Mutating a minibinder against glutamyl-tRNA amidotransferase

The target is glutamyl-tRNA amidotransferase from the Parcubacteria group, possibly a single domain of it: MLKEKIQADLKNSMKQKEELTLSVLRMLSAAIVNKEKEKRFKSGQSQDIALTDEEIIEVIATEIKKRKEAALAYEQGDRKELSEKEKKEAEILQQYLPEQLSEAEVKKLVKTAIEKVGAKTQKDMGKVMQELMPKVKGKADGSLVSKLVKDLLSQEL

The starting binder, which is the first reference: SRKRRRLKRKIAKLFSEFAKAKERLDKILDALSPEERREAEELEEEMEEYLRKAKKHGGEDELHYRIAKITFRRFAPLVDALEEERRLAEQ

Modelled complex:
Amino acid sequence: MLKEKIQADLKNSMKQKEELTLSVLRMLSAAIVNKEKEKRFKSGQSQDIALTDEEIIEVIATEIKKRKEAALAYEQGDRKELSEKEKKEAEILQQYLPEQLSEAEVKKLVKTAIEKVGAKTQKDMGKVMQELMPKVKGKADGSLVSKLVKDLLSQEL
Amino acid sequence: SRKRRRLKRKIAKLFSEFAKAKERLDKILDALSPEERREAEELEEEMEEYLRKAKKHGGEDELHYRIAKITFRRFAPLVDALEEERRLAEQ
């Protein structure tokens, strides 16, 4: 179970005094707890509601996205050392995600999704993304997916 | 301009959220280790710097607001974690 692996690695990072890993996993653990509280509140249940592995993967993907966005902002603000720290933290989080799809694999999935929904123009972007999302969630960068969809819709014959 | 008014409201909201988290941190400062205190104070100082920069210059304030918001996404969860650890230690 992914939650147990994260907790075990958090405990190990404390014992090994791996400060960056500890900081990252402490923040990830807090994000998981907060998401569990949200789930409990929305469900109206008062008892222990744990996230599934798929839900934890979504939390991790969100935390990676935040760090990639932070890295860009820090670079634009001429804070390259902080930008590199954010990139390193994103790499630590990446270890917990399933194997990522290559660009070629994503492009193939995009083509299949476009064909399946009969998409022809940029107005069909939403339909394509709705079909595509379950197949790429947690396995590919959303910006890459969006770019490939836009590019392939622009090549309509 | 409409963009500038929206940004000013976002900055004010972020400042309000930061002030609340800062008050919570202040209540536990004496219980923190030196390393915990230094980490929290560094983020607090960065928050103050970038909020000040965002308020001072309308043209560059979007970037400074973004950096302040990024810093707050680290500061607030740190305060939450430090509070929870102290609460559990008192039980």

All structures and binding changes here are computed predictions, not laboratory measurements.

Q: What does Ile70→Ala, in the binder's third helix, do to predicted binding?

A: Computed binding goes up sharply, and this variant becomes the reference. Like isoleucine, alanine rests against the target's Ala70 and Tyr74. Elsewhere, binder Arg73 gains a salt bridge to target Glu69, and binder Asp80 a hydrogen bond to target Asn34. The smaller side chain probably lets the helix settle into a better fit.

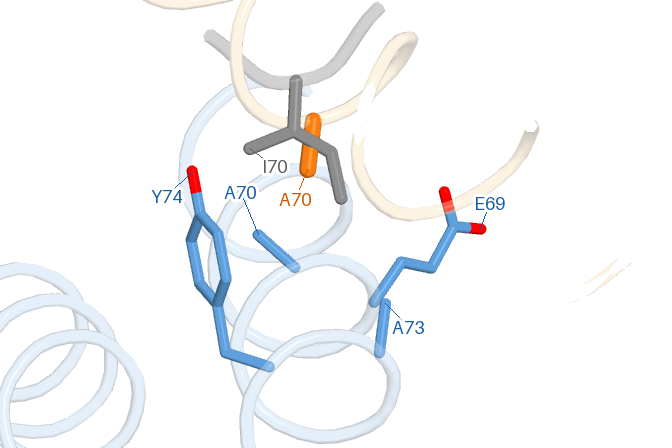
Ile70→Ala beside target Glu69, Ala70, Ala73 and Tyr74, with the old side chain gray, the new one orange and target residues blue. The close-ups each come from a single predicted structure, whose polar contacts are dashed; the text counts only contacts that most of the models share.

Q: How does Leu63→Ala + Asp80→Ile, both in the third helix, compare?

A: The predicted effect is strongly negative. Leucine lies against target Gln76, whereas alanine finds no lasting partner. Isoleucine cannot make aspartate's hydrogen bond to target Asn34 and only grazes target Ala30. Binder Glu36 also loses its salt bridge to target Arg26, and binder Arg66 its contact with target Ala73. Either mutation could be responsible.

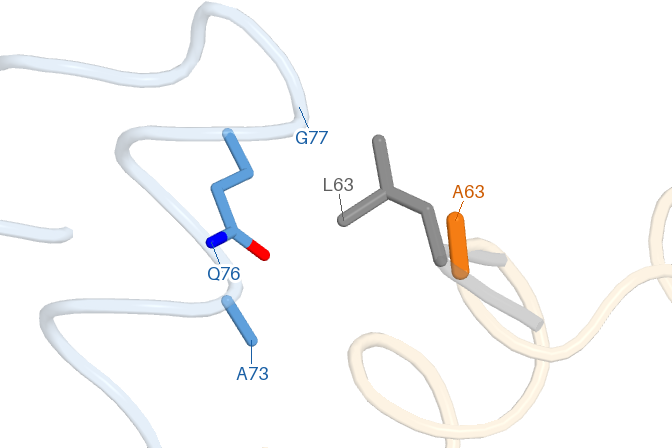
Leu63→Ala with target Ala73, Gln76 and Gly77.

Q: What happens with Arg74→Gln, one turn along from binder Ala70?

A: It is predicted to impair binding greatly. Arginine forms salt bridges with target Glu86 and Glu89, although it also lies near the positive target residues Arg67 and Lys85. Glutamine hydrogen-bonds to the same glutamates without a charge. Here, the lost attraction seems to outweigh any relief from repulsion. The salt bridges from binder Glu36 and Arg73 disappear too.

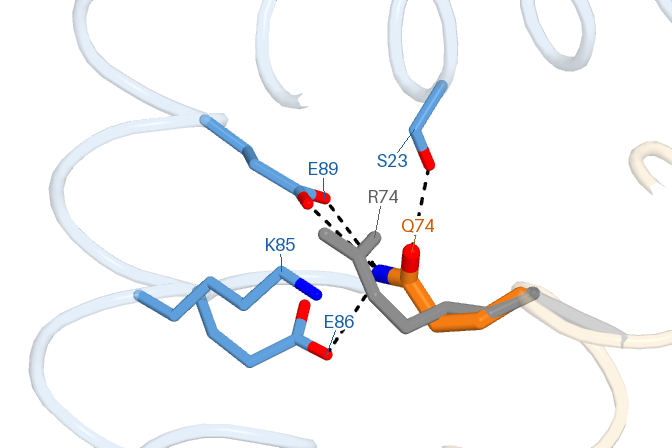
Arg74→Gln with target Ser23, Lys85, Glu86 and Glu89, the old binder laid onto the new pose.

Q: How does Arg74→Val + Glu85→Asp, both in the third helix, fare?

A: Computed binding drops steeply, and the binder cannot be placed reliably. Valine has no polar group to offer target Glu86 and Glu89. Aspartate keeps the charge with which binder Glu85 pairs with target Arg26, but has less reach. Both are plausible costs, and this variant cannot separate them.

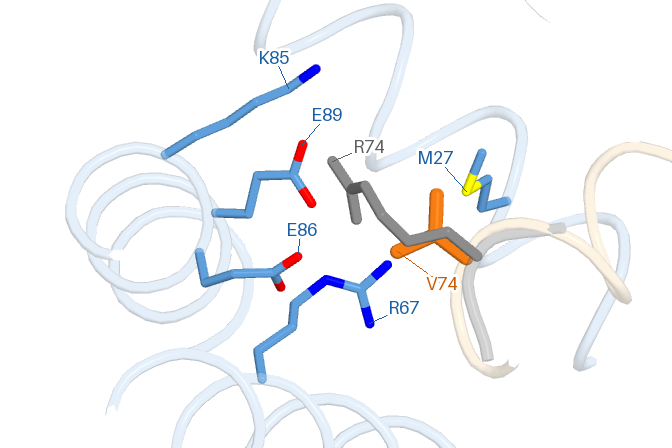
Arg74→Val with target Met27, Arg67, Lys85, Glu86 and Glu89, the variant laid onto the earlier design's pose.

Q: What is the effect of Ala70→Glu in the middle of the third helix?

A: The predicted effect is large and negative, with no dependable binding arrangement. Alanine fits against target Ala70 and Tyr74. Glutamate would bring bulk and charge to this largely nonpolar spot, close to target Glu69. Together with the isoleucine result, this suggests that the position suits a small, uncharged side chain.

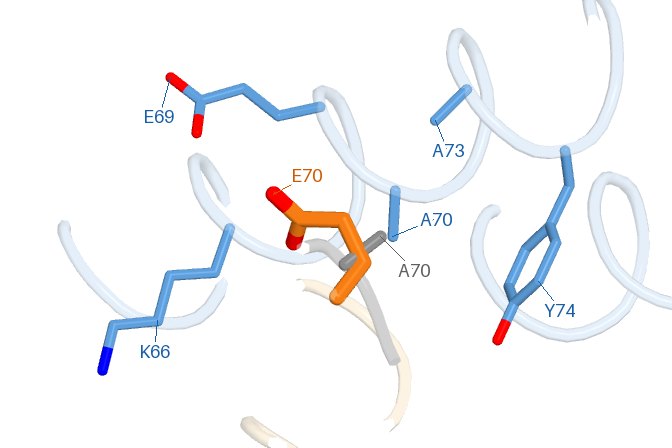
Ala70→Glu with target Lys66, Glu69, Ala70, Ala73 and Tyr74.

Q: What follows from Glu46→Gln + Ile67→Glu, in the second and third helices respectively?

A: The pair is predicted to impair binding severely. Binder Glu46 has a salt bridge to Arg79 in a target loop, while the neutral glutamine merely brushes target Tyr74. Binder Ile67 sits against target Ala73 and Tyr74, but glutamate makes only faint contact with these and with target Gly77 and Arg79. Binder Arg66 loses target Ala73. An ion pair and a hydrophobic contact go together, so their shares are unknown.

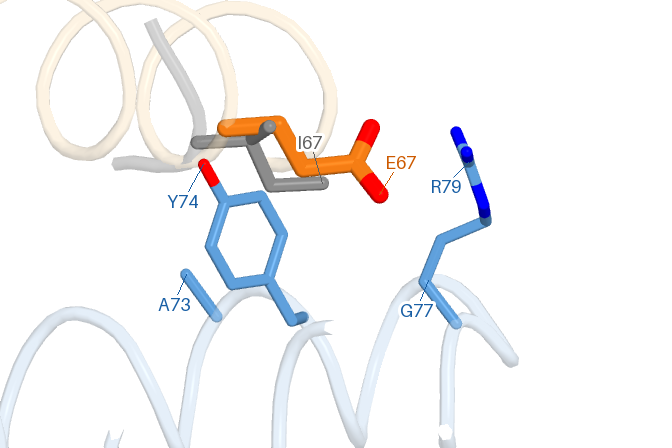
Ile67→Glu with target Ala73, Tyr74, Gly77 and Arg79.

Q: Where does Leu63→Phe, early in the third helix, take computed binding?

A: It goes far down, and the binder's position becomes uncertain. Phenylalanine is hydrophobic like leucine, but its ring is larger and more rigid. It may not fit where leucine meets target Gln76, which would make shape as important as hydrophobicity.

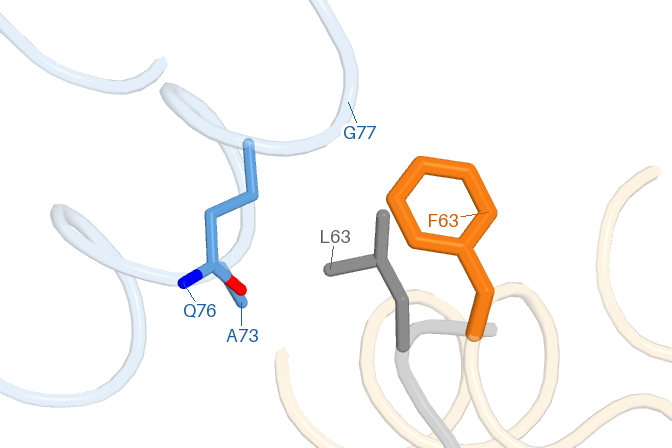
Leu63→Phe with target Ala73, Gln76 and Gly77.

Q: What does Arg73→Lys, midway along the third helix, do?

A: The predicted effect is strongly negative. Lysine keeps the salt bridge to target Glu69 but gives up arginine's contact with target Lys66, and binder Ala70 comes away from target Tyr74. Binder Arg74, Leu78 and Glu85 gain packing against target Glu86, Met27 and Arg26, respectively. The helix may have shifted at the expense of its central fit. Keeping the charge is evidently not enough.

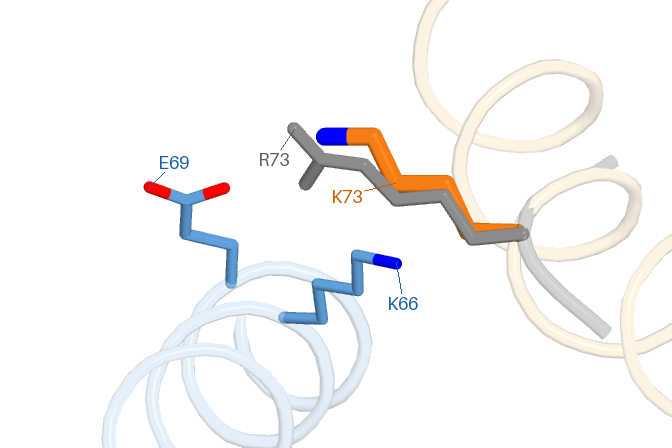
Arg73→Lys with target Lys66 and Glu69.

Q: How does the binder respond to Arg74→Asp in its third helix?

A: Computed binding falls heavily, and no trustworthy placement emerges. A negative side chain replaces the arginine that pairs with target Glu86 and Glu89. Repulsion from these glutamates is the likely cause, and the nearby target Arg67 and Lys85 apparently do not compensate.

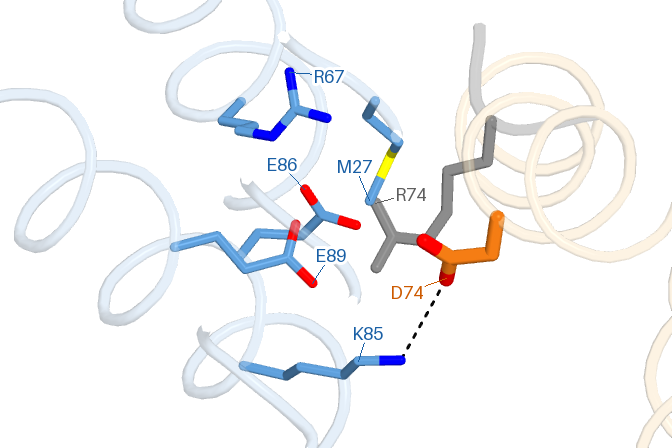
Arg74→Asp with target Met27, Arg67, Lys85, Glu86 and Glu89.

Q: What is the outcome of Leu63→Asn near the start of the third helix?

A: This mutation is predicted to impair binding substantially. Asparagine is branched like leucine but polar, and it only skims target Gln76 and Gly77. Binder Arg66 also loses its contact with target Ala73. Leucine's nonpolar surface probably helps keep this end of the helix seated.

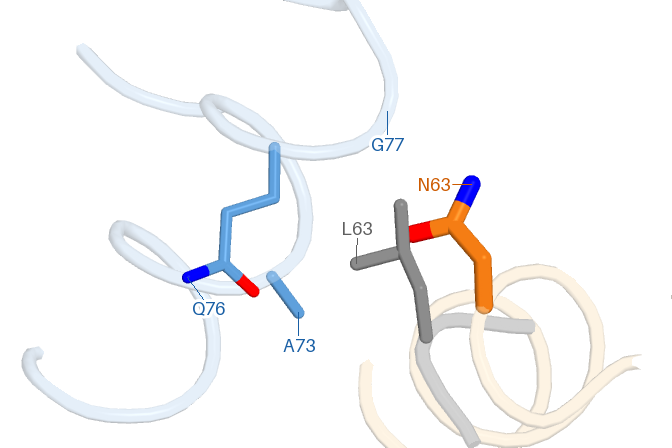
Leu63→Asn with target Ala73, Gln76 and Gly77.

Q: And Leu63→Ser, at the same position?

A: Computed binding goes down by a wide margin. Serine makes no consistent contact in place of leucine's with target Gln76, and binder Arg66 again leaves target Ala73. Binder Arg74 and Glu85 gain some packing, but binder Glu35 approaches the like-charged target Glu19. With smaller, polar and aromatic replacements all faring badly, the site appears to prefer a medium-sized aliphatic side chain.

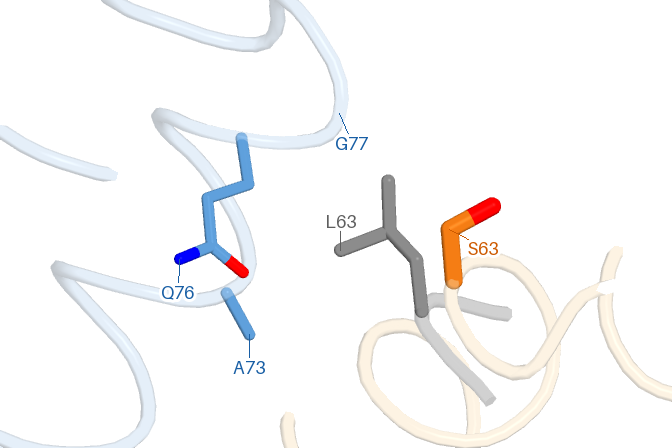
Leu63→Ser with target Ala73, Gln76 and Gly77.

Q: What comes of Ile67→Ser + Thr71→Phe, one turn apart on the third helix?

A: The predicted effect is very negative, leaving no credible arrangement of the complex. In the reference, both residues meet target Tyr74, isoleucine by packing and threonine by a hydrogen bond. Serine offers less nonpolar surface, and phenylalanine trades a hydroxyl for a bulky ring. Either could disrupt the fit around the tyrosine.

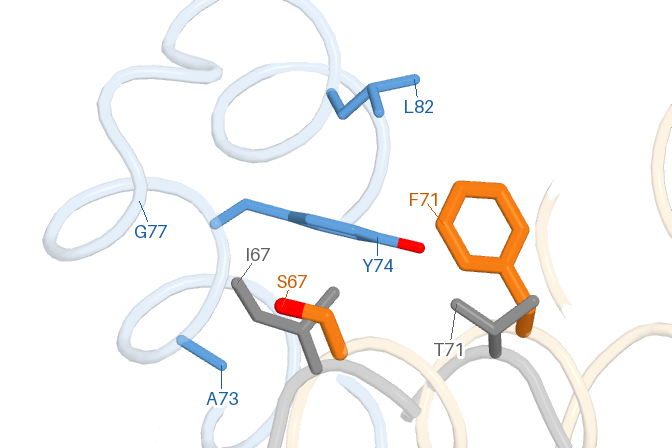
Ile67→Ser + Thr71→Phe with target Ala73, Tyr74, Gly77 and Leu82.

Q: How does Arg74→Gln + Pro77→Gly, both within the third helix, compare with the reference?

A: The pair is predicted to improve binding, and it becomes the reference. Gln74 replaces arginine's salt bridges with a hydrogen bond to target Glu86 and removes a positive charge near target Arg67 and Lys85. Proline lightly touches target Ala30, and glycine just as lightly touches target Met27. Binder Arg73 switches its salt bridge from target Glu69 to Glu86, coming near target Arg67, while binder Glu84 gains contact with target Val33.

Since Arg74→Gln alone fares badly on the same reference, Pro77→Gly makes the difference, though it is never tested by itself. Proline tends to kink a helix, so removing it may allow a new fit in which Arg73 takes over part of Arg74's role.

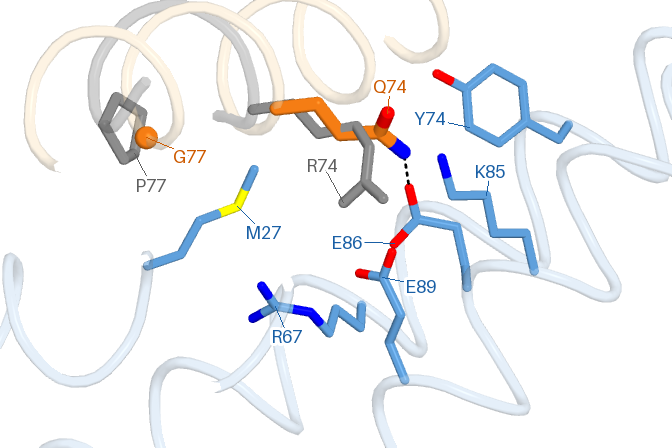
Arg74→Gln + Pro77→Gly with target Met27, Arg67, Tyr74, Lys85, Glu86 and Glu89.

Q: What does Ile67→Arg, in the third helix, do to this reference?

A: Computed binding goes down drastically, and the binder has no well-defined placement. Isoleucine covers target Ala73 and Tyr74, whereas arginine would put a long, charged side chain there, near target Arg79. This single mutation supports what the paired ones only suggest: position 67 probably needs hydrophobic packing.

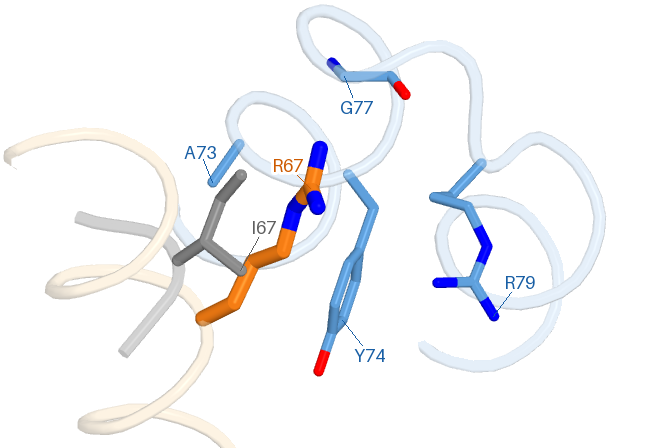
Ile67→Arg with target Ala73, Tyr74, Gly77 and Arg79.

Q: What is the effect of Arg73→Gln, next to binder Gln74?

A: The predicted effect is positive, and the variant is carried forward as the reference. Glutamine keeps the contact with target Lys66, while giving up the salt bridge to target Glu86 and the packing against the like-charged target Arg67. Binder Gln74 now also lies against target Glu86 and hydrogen-bonds to target Glu89. Less repulsion and a better-seated neighbor may explain the gain. Lysine retains the charge and loses the Lys66 contact, which is consistent, although it is tested on an earlier reference.

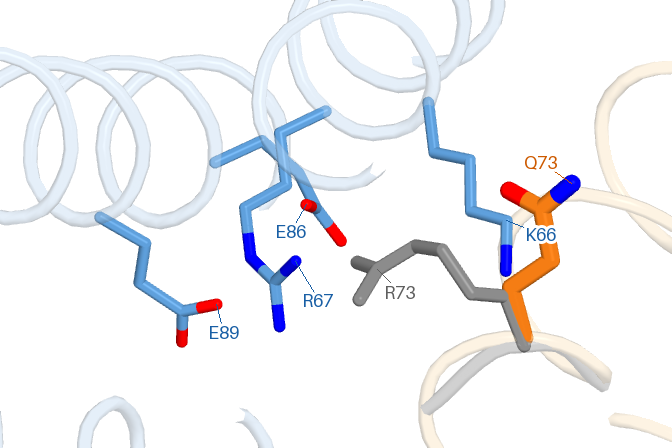
Arg73→Gln with target Lys66, Arg67, Glu86 and Glu89.

Q: How does Glu84→Met, toward the end of the third helix, fare?

A: Computed binding is essentially unchanged, so the reference stays. Glutamate rests on target Val33, and methionine extends that contact to target Ser29 and Ala30. The contacts do not explain why the extra packing brings no gain.

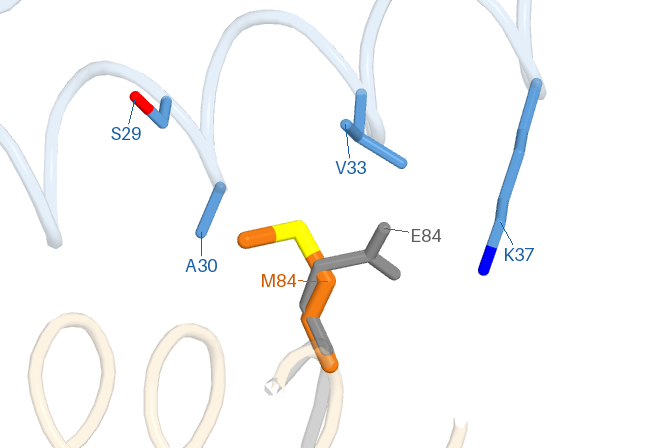
Glu84→Met with target Ser29, Ala30, Val33 and Lys37.

Q: What happens with Leu78→Met, next to binder Gly77?

A: The predicted effect is neutral, and the mutation is not kept. Both side chains only graze target Met27, although binder Ala81 gains a contact with it. An exchange of similar hydrophobic residues probably matters little at such a loose contact.

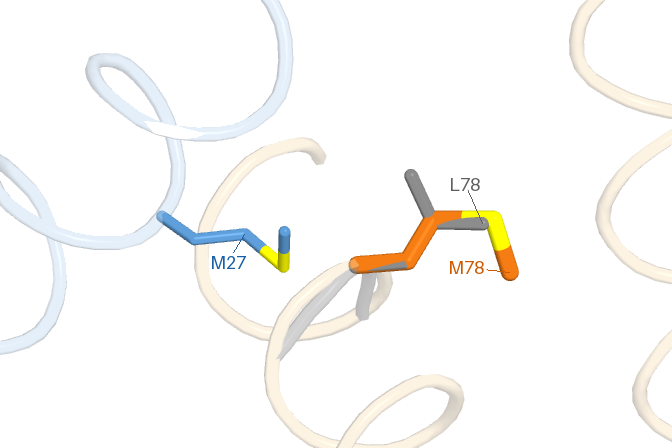
Leu78→Met with target Met27.

The best design carries Ile70→Ala + Arg73→Gln + Arg74→Gln + Pro77→Gly. It is predicted to bind far better than the start, with a confidently modelled interface.

Its sequence is: SRKRRRLKRKIAKLFSEFAKAKERLDKILDALSPEERREAEELEEEMEEYLRKAKKHGGEDELHYRIAKATFQQFAGLVDALEEERRLAEQ

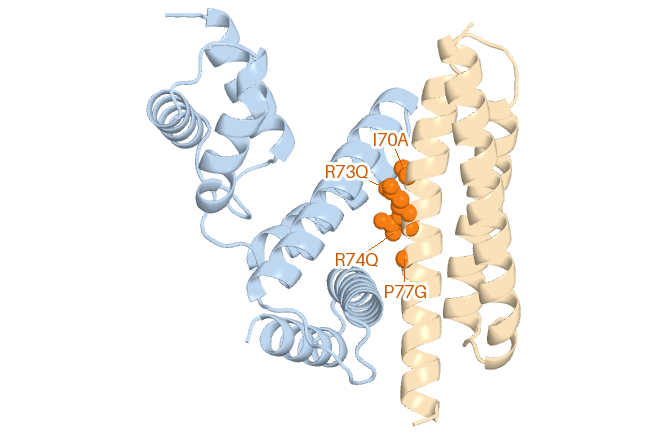
The final complex, with the target pale blue, the binder pale orange and the side chains that differ from the start as orange spheres.

Against this target, the predictions favor a binder whose third helix fits closely along target Ala70, Ala73, Tyr74 and Gln76. That means leucine at binder position 63, a hydrophobic residue such as isoleucine at 67 and a small alanine at 70. Binder Arg66 and Thr71 add hydrogen bonds to target Gln76 and Tyr74.

Near the mixed charges of target Lys66, Arg67, Glu86 and Glu89, the predictions favor neutral, polar glutamines at binder positions 73 and 74, together with glycine at 77. While Pro77 remains, arginine is preferred at 74. Around this core, binder Glu36 and Glu85 pair with target Arg26, and binder Tyr50 and Asp80 hydrogen-bond to target Arg79 and Asn34, though no variant isolates their value. Binder positions 78 and 84 accept methionine without predicted benefit.

The changes to avoid, by these predictions, are small, polar or aromatic residues at binder position 63, charge at 67, bulk or negative charge at 70, lysine at 73 and an acidic side chain at 74.